# Shaping a nanobody against a fungal ACB domain

One lysine stands out at this site: in the starting complex, the nanobody surrounds it with an aromatic ring, an amide and acidic side chains. It belongs to the target, an ACB domain-containing protein from Mycosphaerellaceae. All structures and binding outcomes here come from computation, and none has been measured.

Target sequence: MSAEFKKAAEDSKKLKTTPSNDQLLELYALYKVGNGEDFEKAAKPGVFDMKGKYKYNAWKKEVDEGTTADGAQQRYIALVDKLKSELGFDA

Starting nanobody: QVQLAESGGGLVQPGGSLRLSCSASGGGASILFMGWYRQAPGKQRELVASILLNHGDITNYADSVKGRFTISRDNVEKRVYLEMNNLKPEDTAVYYCNADDIYDDYWGQGTQVTVSS

Predicted complex (target, then binder):
């Protein structure tokens, strides 16, 4: 995990306004792939597990698209930088 | 660190009402979900209600509480409420507030709800 990727994760928690749900789920999925987490070991969500369902589907989408760990880290950093510019940031 | 503070539990008669409150502090900008779980003695913790925060507040309820419980949020603070109406003895449990920021899962200390004559 690069220092830039770790910094981006910290910065994502300090945005002045909250990103959309889609943006948050994209950050989640890119974080899982960027850390090299194994989707094949992911717990499948239960029928009433709304948050597990949204998170699992977001992660699965990135895996199905063939997103690499390095690619995910780069996209994650870029998305956080965009959000800092659009939403404001409290260092 | 997200910290959760629960309040509103207590003893109530069947058919009564209670309102639980949970506030999140310490980095709520990336909280995606908040919700309520409960655990009765000898049973596993179960989902009661959850809310997907931000842009349209999508809610979900356990079948056993639909029509009786309502989850809602405060727009100004990261705070959620559980309005519990028409309470039944089977609703007796410790109720736990839960929050996810998209990286980590956070839990409150729990608040006891007892429904008894």
């Amino acid at each position: 995990m690069s220092a830039e990727f770790k910094k981006a994760a910290e910065d994502s928690k300090k945005l002045k306004t909250t990103p959309s749900n889609d943006q948050l789920l994209e950050l989640y999925a890119l974080y899982k792939v960027g850390n090299g987490e194994d989707f094949e070991k992911a717990a499948k969500p239960g029928v009433f597990d709304m948050k597990g369902k949204y998170k699992y589907n977001a992660w699965k989408k990135e895996v199905d698209e063939g997103t690499t760990a390095d690619g995910a880290q780069q996209r994650y950093i870029a998305l956080v930088d965009k959000l800092k510019s659009e939403l404001g940031f409290d260092a | 660190q997200v910290q959760l503070a629960e309040s509103g539990g207590g003893l109530v008669q069947p058919g009564g009402s209670l309102r639980l409150s949970c506030s999140a502090s310490g980095g709520g900008a990336s909280i995606l979900f908040m919700g309520w779980y409960r655990q009765a003695p000898g049973k596993q913790r179960e989902l009661v209600a959850s809310i997907l925060l931000n842009h349209g507040d999508i809610t979900n309820y356990a079948d056993s509480v639909k029509g009786r419980f309502t989850i809602s949020r405060d727009n100004v603070e990261k705070r959620v409420y559980l309005e519990m109406n028409n309470l039944k003895p089977e609703d007796t449990a410790v109720y736990y507030c839960n929050a996810d920021d998209i990286y980590d899962d956070y839990w409150g200390q729990g608040t006891q709800v007892t429904v008894s004559s």

Numbering runs sequentially along each chain and follows no antibody scheme. The lysine is target Lys51, on a largely helical surface that also offers nonpolar Leu24, Leu25 and Leu27 and polar Thr18 and Asn21. Every swap is made in the binder, and each variant is built on and compared with the reference, the best design up to that point.

## What comes of phenylalanine in place of both Leu52 and Tyr103?

The modelled interaction gets much weaker. In the reference, CDR2's Leu52 rests against target Asn21 and Tyr54, while CDR3's Tyr103 hydrogen-bonds to target Ser12 and Tyr76 and lies against target Lys13 and Tyr31. Phenylalanine lacks tyrosine's hydroxyl, a plausible cost, but the variant has no reliable placement and either swap could be responsible.

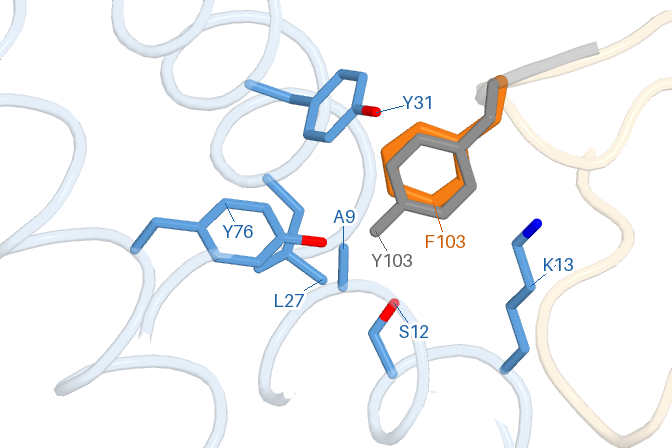
Phenylalanine in place of Tyr103, with the old side chain gray, the new one orange and target residues, including Ser12 and Tyr76, blue. These views use one predicted model apiece and draw its polar contacts as dashes; some don't hold up in repeat predictions, and the text doesn't count them.

## How do serine in place of His55 and valine in place of Ile58 fare?

Together they are predicted to be helpful, and this variant becomes the reference. In CDR2, Val58 settles against target Tyr54, which isoleucine only grazed, while position 55 still just brushes target Asn21. Framework Lys78 gains a hydrogen bond to target Thr18, and binder Leu53 and Asn54 lose their backbone bonds to target Asn21. Smaller side chains may let the loop reseat, though neither swap can be credited alone.

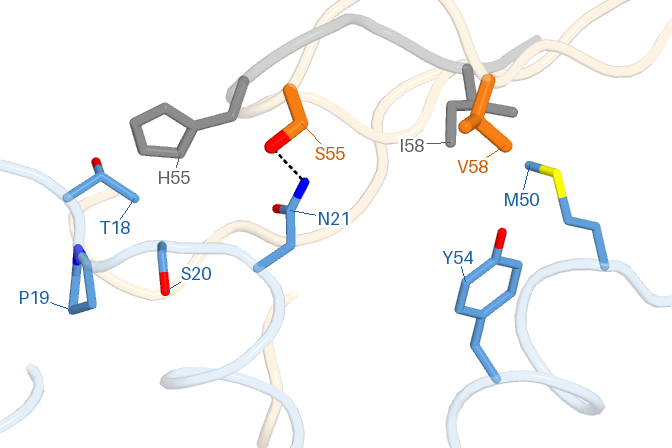
Valine in place of Ile58 and serine in place of His55, with target Asn21, Met50 and Tyr54.

## What does phenylalanine in place of Leu32 do?

It weakens the modelled interaction. Leu32, in CDR1, nestles among target Asn21, Leu24 and Leu25, and the ring keeps only Leu24. Binder Ser30 also loses a hydrogen bond to the target's Ser12 backbone, and binder Phe33 leaves target Met50 and Tyr54, suggesting that the bulk displaces the loop.

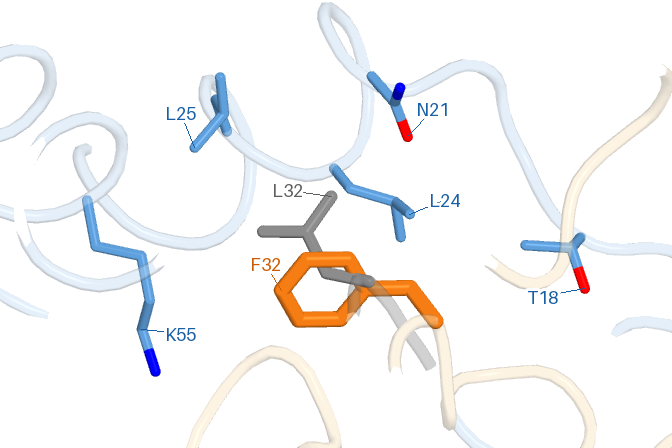
Phenylalanine in place of Leu32, with target Asn21, Leu24 and Leu25.

## What about valine in place of Asn54?

This swap is predicted to be harmful. CDR2's Asn54 only skims target Thr18, Pro19 and Asn21, whereas valine presses against that Asn21. However, binder Ser30 loses its bond to the target's Ser12 backbone, which may outweigh the local gain.

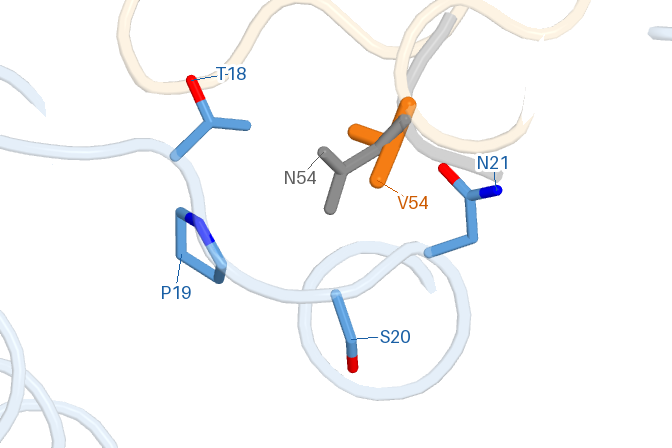
Valine in place of Asn54, with target Thr18, Pro19 and Asn21.

## What follows from phenylalanine in place of Leu32 and glutamate in place of Asp105?

The modelled interaction gets weaker. In CDR3, the longer Glu105 forms a salt bridge with target Lys51, which aspartate hardly reaches in the reference. Binder Phe32, meanwhile, trades target Asn21, Leu24 and Leu25 for Lys55. The added charge pair apparently cannot make up for leucine's fit.

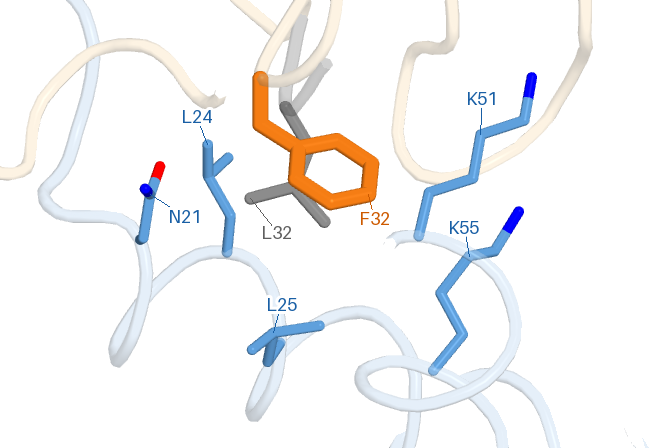
Phenylalanine in place of Leu32, with target Leu24, Leu25 and Lys55.

## How do leucine in place of Asn54 and serine in place of Asp100 fare?

The pair is predicted to be very harmful, and no dependable pose emerges. In the reference, CDR3's Asp100 forms salt bridges with target Lys51 and Lys55, which neutral serine cannot do. That is a likely cost, although the larger side chain at binder position 54 may contribute.

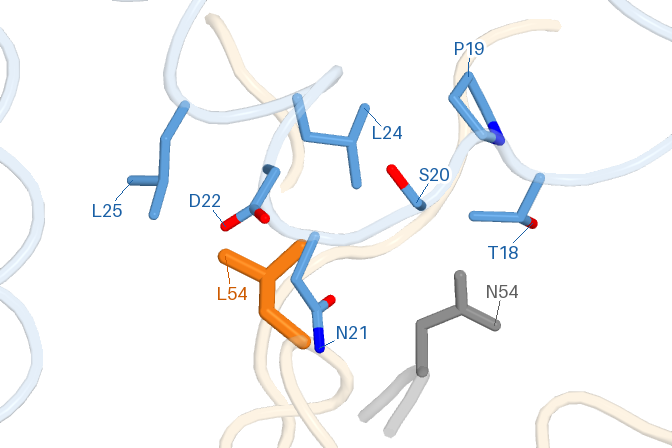
Leucine in place of Asn54, laid onto the earlier design's pose, with target Thr18, Asn21 and Leu24.

## What comes of leucine in place of Ser30 and valine in place of Asn54?

The modelled interaction gets stronger, and both swaps enter the reference. CDR1's Ser30 offered a hydrogen bond to the target's Ser12 backbone; leucine instead fits among target Ser12, Lys13, Pro19 and Leu24. Binder Val54 again meets target Asn21. Since valine alone was unfavorable on the same reference, the gain points to Leu30, probably through burial of nonpolar surface.

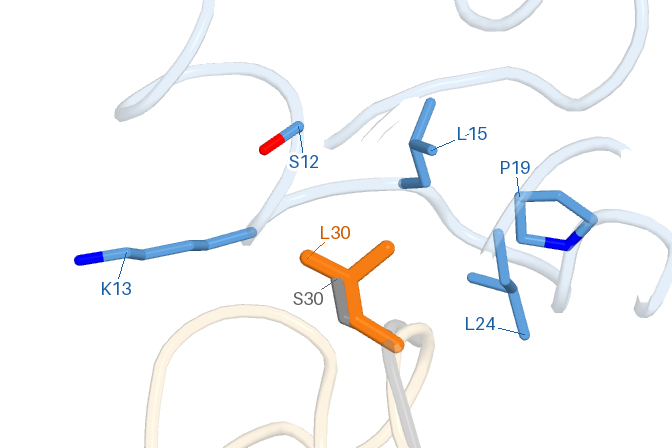
Leucine in place of Ser30, with target Ser12, Lys13, Pro19 and Leu24.

## What does arginine in place of Leu52 do?

It is predicted to be helpful and is carried forward. Arginine lies against target Asn21, as leucine did, but its CDR2 neighbors adjust: Ser55 hydrogen-bonds to target Asn21, Val54 moves from that residue to target Thr18, and Val58 regains target Tyr54. The benefit seems to come from how the whole loop sits, as no new salt bridge appears.

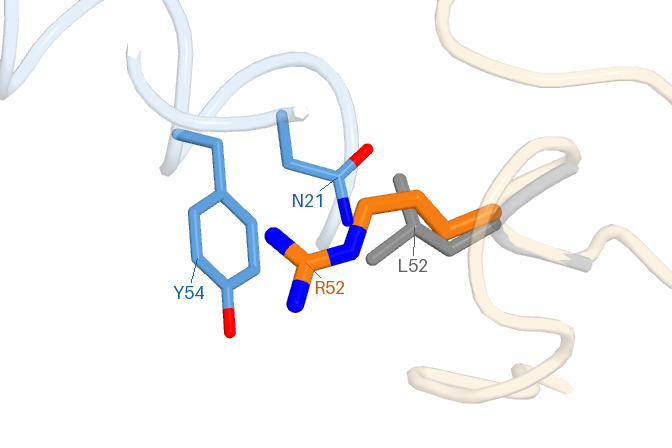
Arginine in place of Leu52, with target Asn21 and Tyr54.

## What about valine in place of Leu32 and threonine in place of Asp105?

The result is a much weaker modelled interaction. Binder Leu32 now spans target Leu24, Leu25 and Lys55, while the shorter valine scarcely reaches Leu24. Binder Leu30, Arg52 and Val54 lose contacts too. Position 105 gives up only a glancing touch on target Lys51, so valine is the likelier cause, though it is not tested alone.

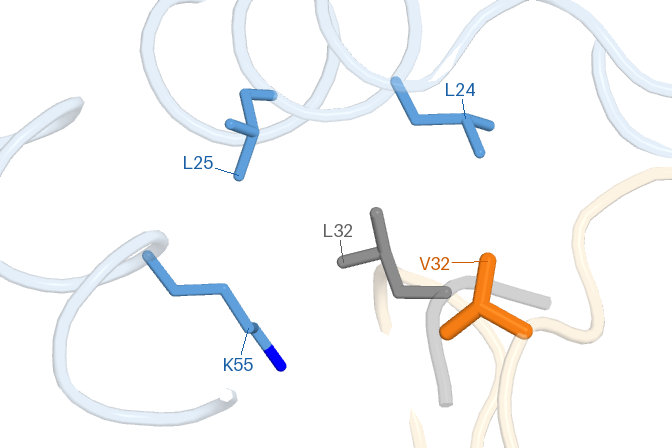
Valine in place of Leu32, with target Leu24, Leu25 and Lys55.

## What happens with asparagine in place of Val54?

The reversal is predicted to be harmless, with no clear gain, so the reference keeps valine. Asparagine exchanges valine's contact with target Thr18 for a hydrogen bond to the target's Pro19 backbone. In this setting, the two interactions appear to be worth about the same.

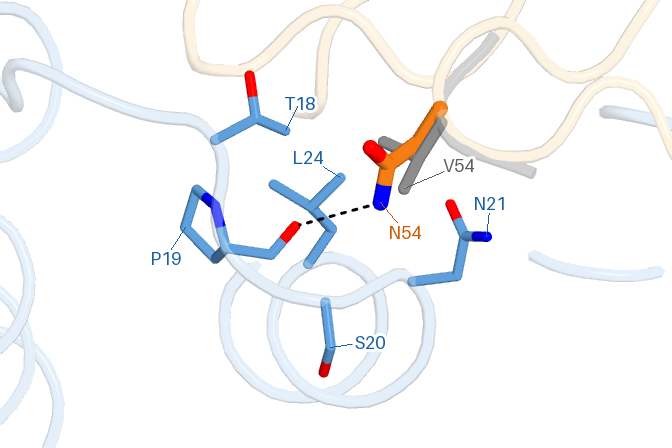
Asparagine in place of Val54, with target Thr18 and Pro19.

## How do leucine in place of Arg52 and methionine in place of Ile102 fare?

They make the modelled interaction weaker. Binder Leu52 still touches target Asn21, but binder Ser55 loses its hydrogen bond there. In CDR3, methionine keeps isoleucine's contacts with target Leu27 and Tyr28, leaves Leu24 and reaches Tyr31 and Tyr76. Undoing the favorable arginine could explain the decline, so methionine's own effect remains uncertain.

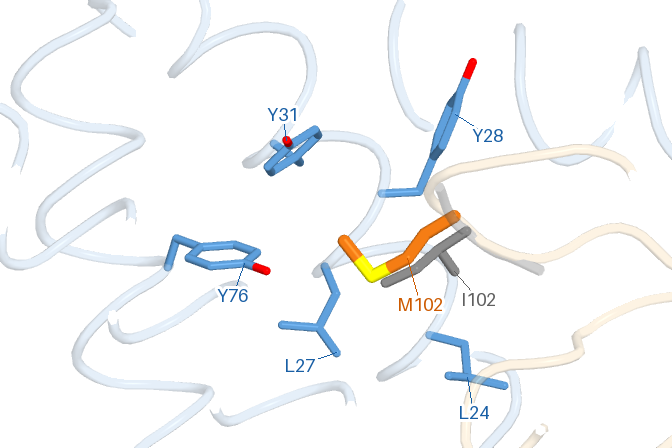
Methionine in place of Ile102, with target Leu24, Leu27, Tyr28, Tyr31 and Tyr76.

## What follows from isoleucine in place of Ala29 and phenylalanine in place of Leu30?

These CDR1 swaps are predicted to be very harmful. Binder Ala29 touches target Leu15 and makes a backbone hydrogen bond to target Thr18; isoleucine loses both interactions. Binder Phe30 retains leucine's partners and adds target Leu15. Two enlarged neighbors may be more than this stretch can hold while keeping its backbone close to the target.

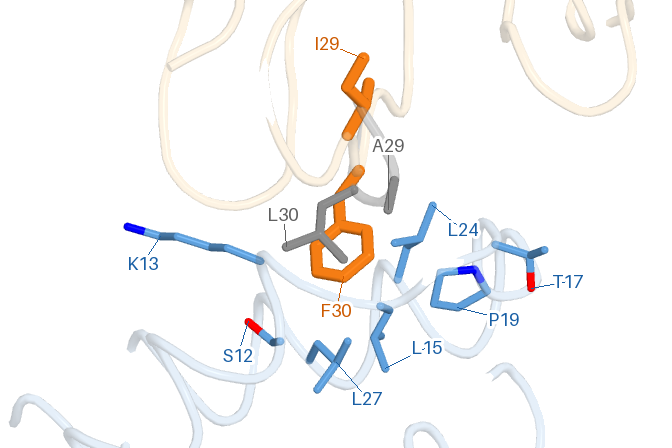
Phenylalanine in place of Leu30 and isoleucine in place of Ala29, with target Ser12, Leu15 and Pro19.

## What comes of glutamine in place of Leu30 and isoleucine in place of Val54?

The modelled interaction weakens sharply. Glutamine hydrogen-bonds to the target's Ser12 backbone but gives up target Pro19 and Leu24. Binder Ile54 touches target Thr18 and Asn21, while binder Ala29 and Val58 lose packing contacts. A polar group seems a poor exchange for leucine's nonpolar fit, though isoleucine may share the blame.

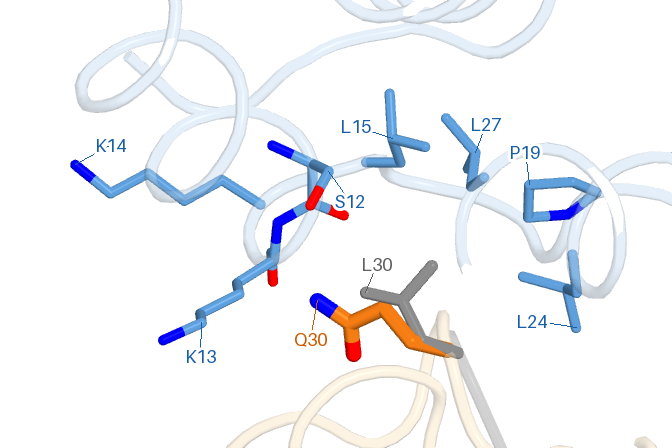
Glutamine in place of Leu30, with target Ser12, Lys13, Pro19 and Leu24.

## What about glutamine in place of Arg52 and methionine in place of Val54?

This combination is predicted to be very harmful. Glutamine leaves target Asn21 for Met50, and methionine leaves target Thr18 for Asn21 and Leu25. Binder Ser55 loses its hydrogen bond, and binder Val58 parts from target Met50 and Tyr54. CDR2 appears to be pulled out of its arrangement by one swap or both.

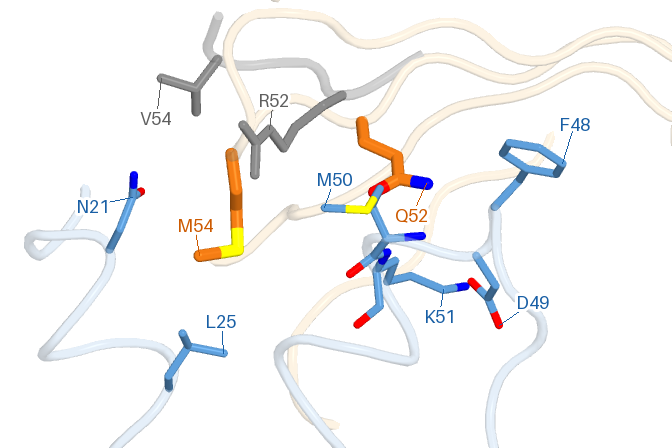
Methionine in place of Val54 and glutamine in place of Arg52, with the old binder laid onto the new pose beside target Asn21, Leu25 and Met50.

## What does lysine in place of Leu32 do?

It leaves the modelled interaction far weaker. No trustworthy pose is available to show new contacts. Leucine sat against target Leu24, Leu25 and Lys55, so a reasonable inference is that a positive charge suits neither the nonpolar pair nor the nearby lysine.

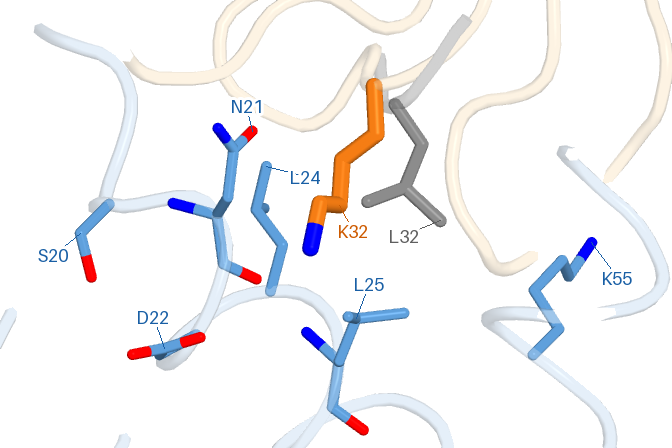
Lysine in place of Leu32, laid onto the earlier design's pose, with target Leu24, Leu25 and Lys55.

## What happens with threonine in place of Leu32?

The swap is predicted to be very harmful. Small, polar threonine only grazes target Leu24 and Lys51, and the pose shifts. Binder Leu30, Arg52 and Val54 lose target Lys13, Asn21 and Thr18, respectively. Leucine's reach and shape may therefore help position both CDR1 and CDR2.

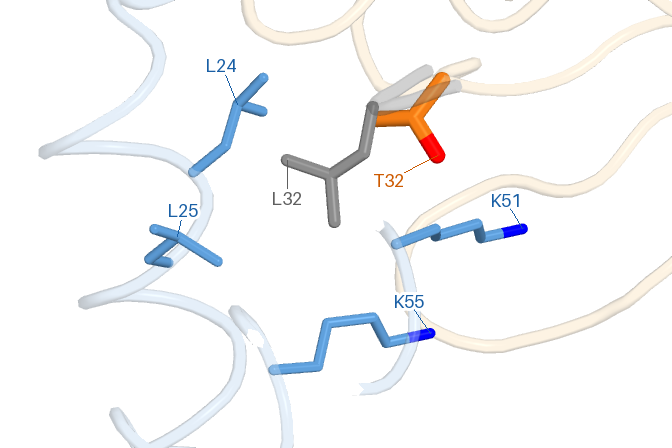
Threonine in place of Leu32, with target Leu24, Leu25, Lys51 and Lys55.

## How do alanine in place of Ser55 and glutamate in place of Asp100 fare?

The modelled interaction gets weaker. Alanine touches target Asn21 but lacks the hydroxyl for serine's hydrogen bond. Glutamate preserves the salt bridges to target Lys51 and Lys55, yet loses aspartate's snug contact with the former. Either loss could matter, and keeping the charge is not enough here.

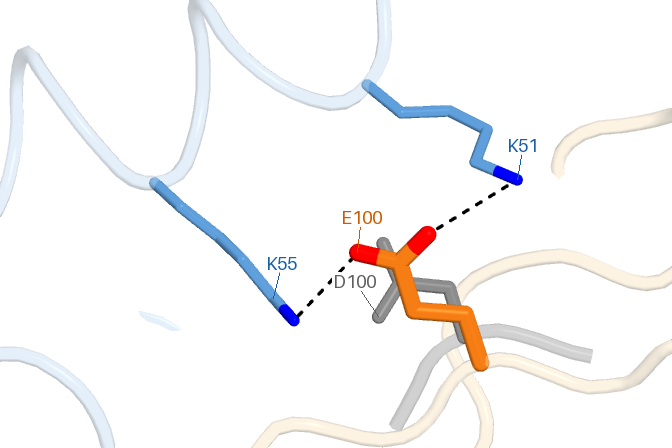
Glutamate in place of Asp100, with target Lys51 and Lys55.

## What follows from aspartate in place of Ser55 and alanine in place of Asp100?

A much weaker modelled interaction follows. Binder Asp55 lies against target Ser20 and Asn21 and bonds to the latter's backbone, while framework Lys78 loses its bond to target Thr18. Binder Ala100 still touches target Lys51 but forms no salt bridges. Both variants lacking an acid at position 100 fare very poorly, which suggests that the charge matters, although each carries a second swap.

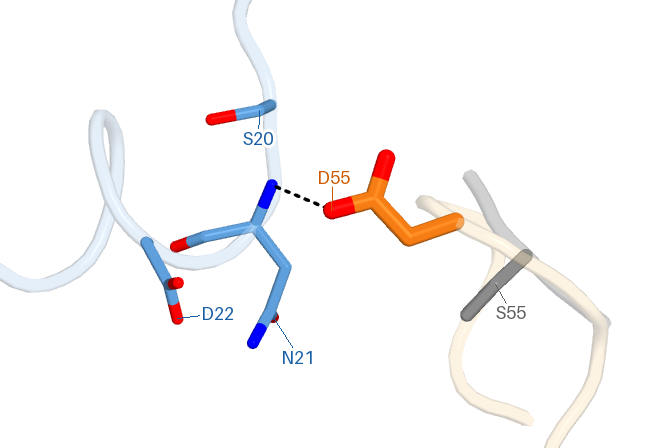
Aspartate in place of Ser55, with target Ser20, Asn21 and Asp22.

## What comes of threonine in place of Gly28 and methionine in place of Leu53?

The pair is predicted to be helpful, and the variant becomes the reference. CDR1's Thr28 only brushes target Thr18, as glycine did, and neither residue at CDR2 position 53 has a lasting target contact. Binder Val54 adds a contact with target Asn21, but the contacts do not really explain the gain.

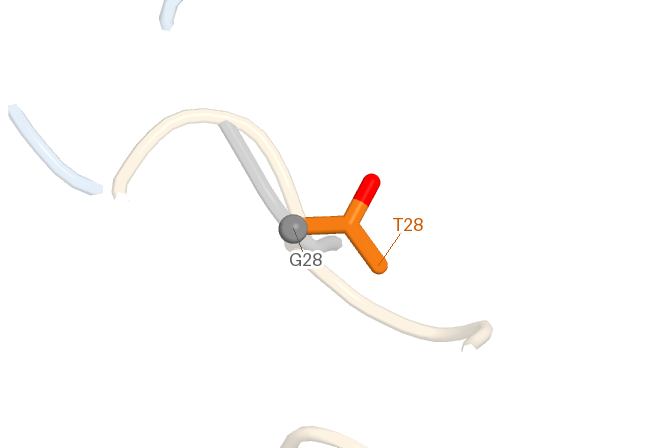
Threonine in place of Gly28, with no target residue near enough to be drawn.

## The resulting design

This last variant is the best overall, with a confidently modelled interface and a predicted interaction far stronger than at the start. Its new residues are Thr28, Leu30, Arg52, Met53, Val54, Ser55 and Val58.

Final nanobody: QVQLAESGGGLVQPGGSLRLSCSASGGTALILFMGWYRQAPGKQRELVASIRMVSGDVTNYADSVKGRFTISRDNVEKRVYLEMNNLKPEDTAVYYCNADDIYDDYWGQGTQVTVSS

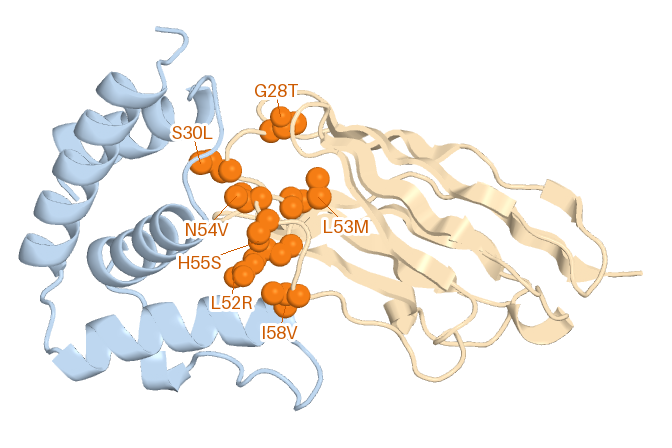
The whole final complex, with the target pale blue, the binder pale orange and side chains that differ from the start as orange spheres.

## What this target wants from a binder

The predictions favor well-fitted nonpolar side chains around target Leu24, with leucines at binder positions 30 and 32 and a small Ala29 whose backbone bonds to target Thr18. In CDR2, they favor Arg52 and a hydrogen-bonding Ser55 at target Asn21, with Val58 against target Met50 and Tyr54. Once Leu30 and Arg52 are present, binder position 54 accepts valine or asparagine.

In CDR3, the favored designs keep a short acid, Asp100, facing target Lys51 and Lys55. They also keep nonpolar Ile102 against target Leu24, Leu27 and Tyr28, and the binder's Tyr103 bonded to target Ser12 and Tyr76. This advice is less certain because it rests on paired swaps.

The predictions argue most clearly against aromatic, shorter or positively charged replacements for binder Leu32. More tentatively, they disfavor crowding positions 29 and 30, making position 30 polar, or removing the charge at position 100.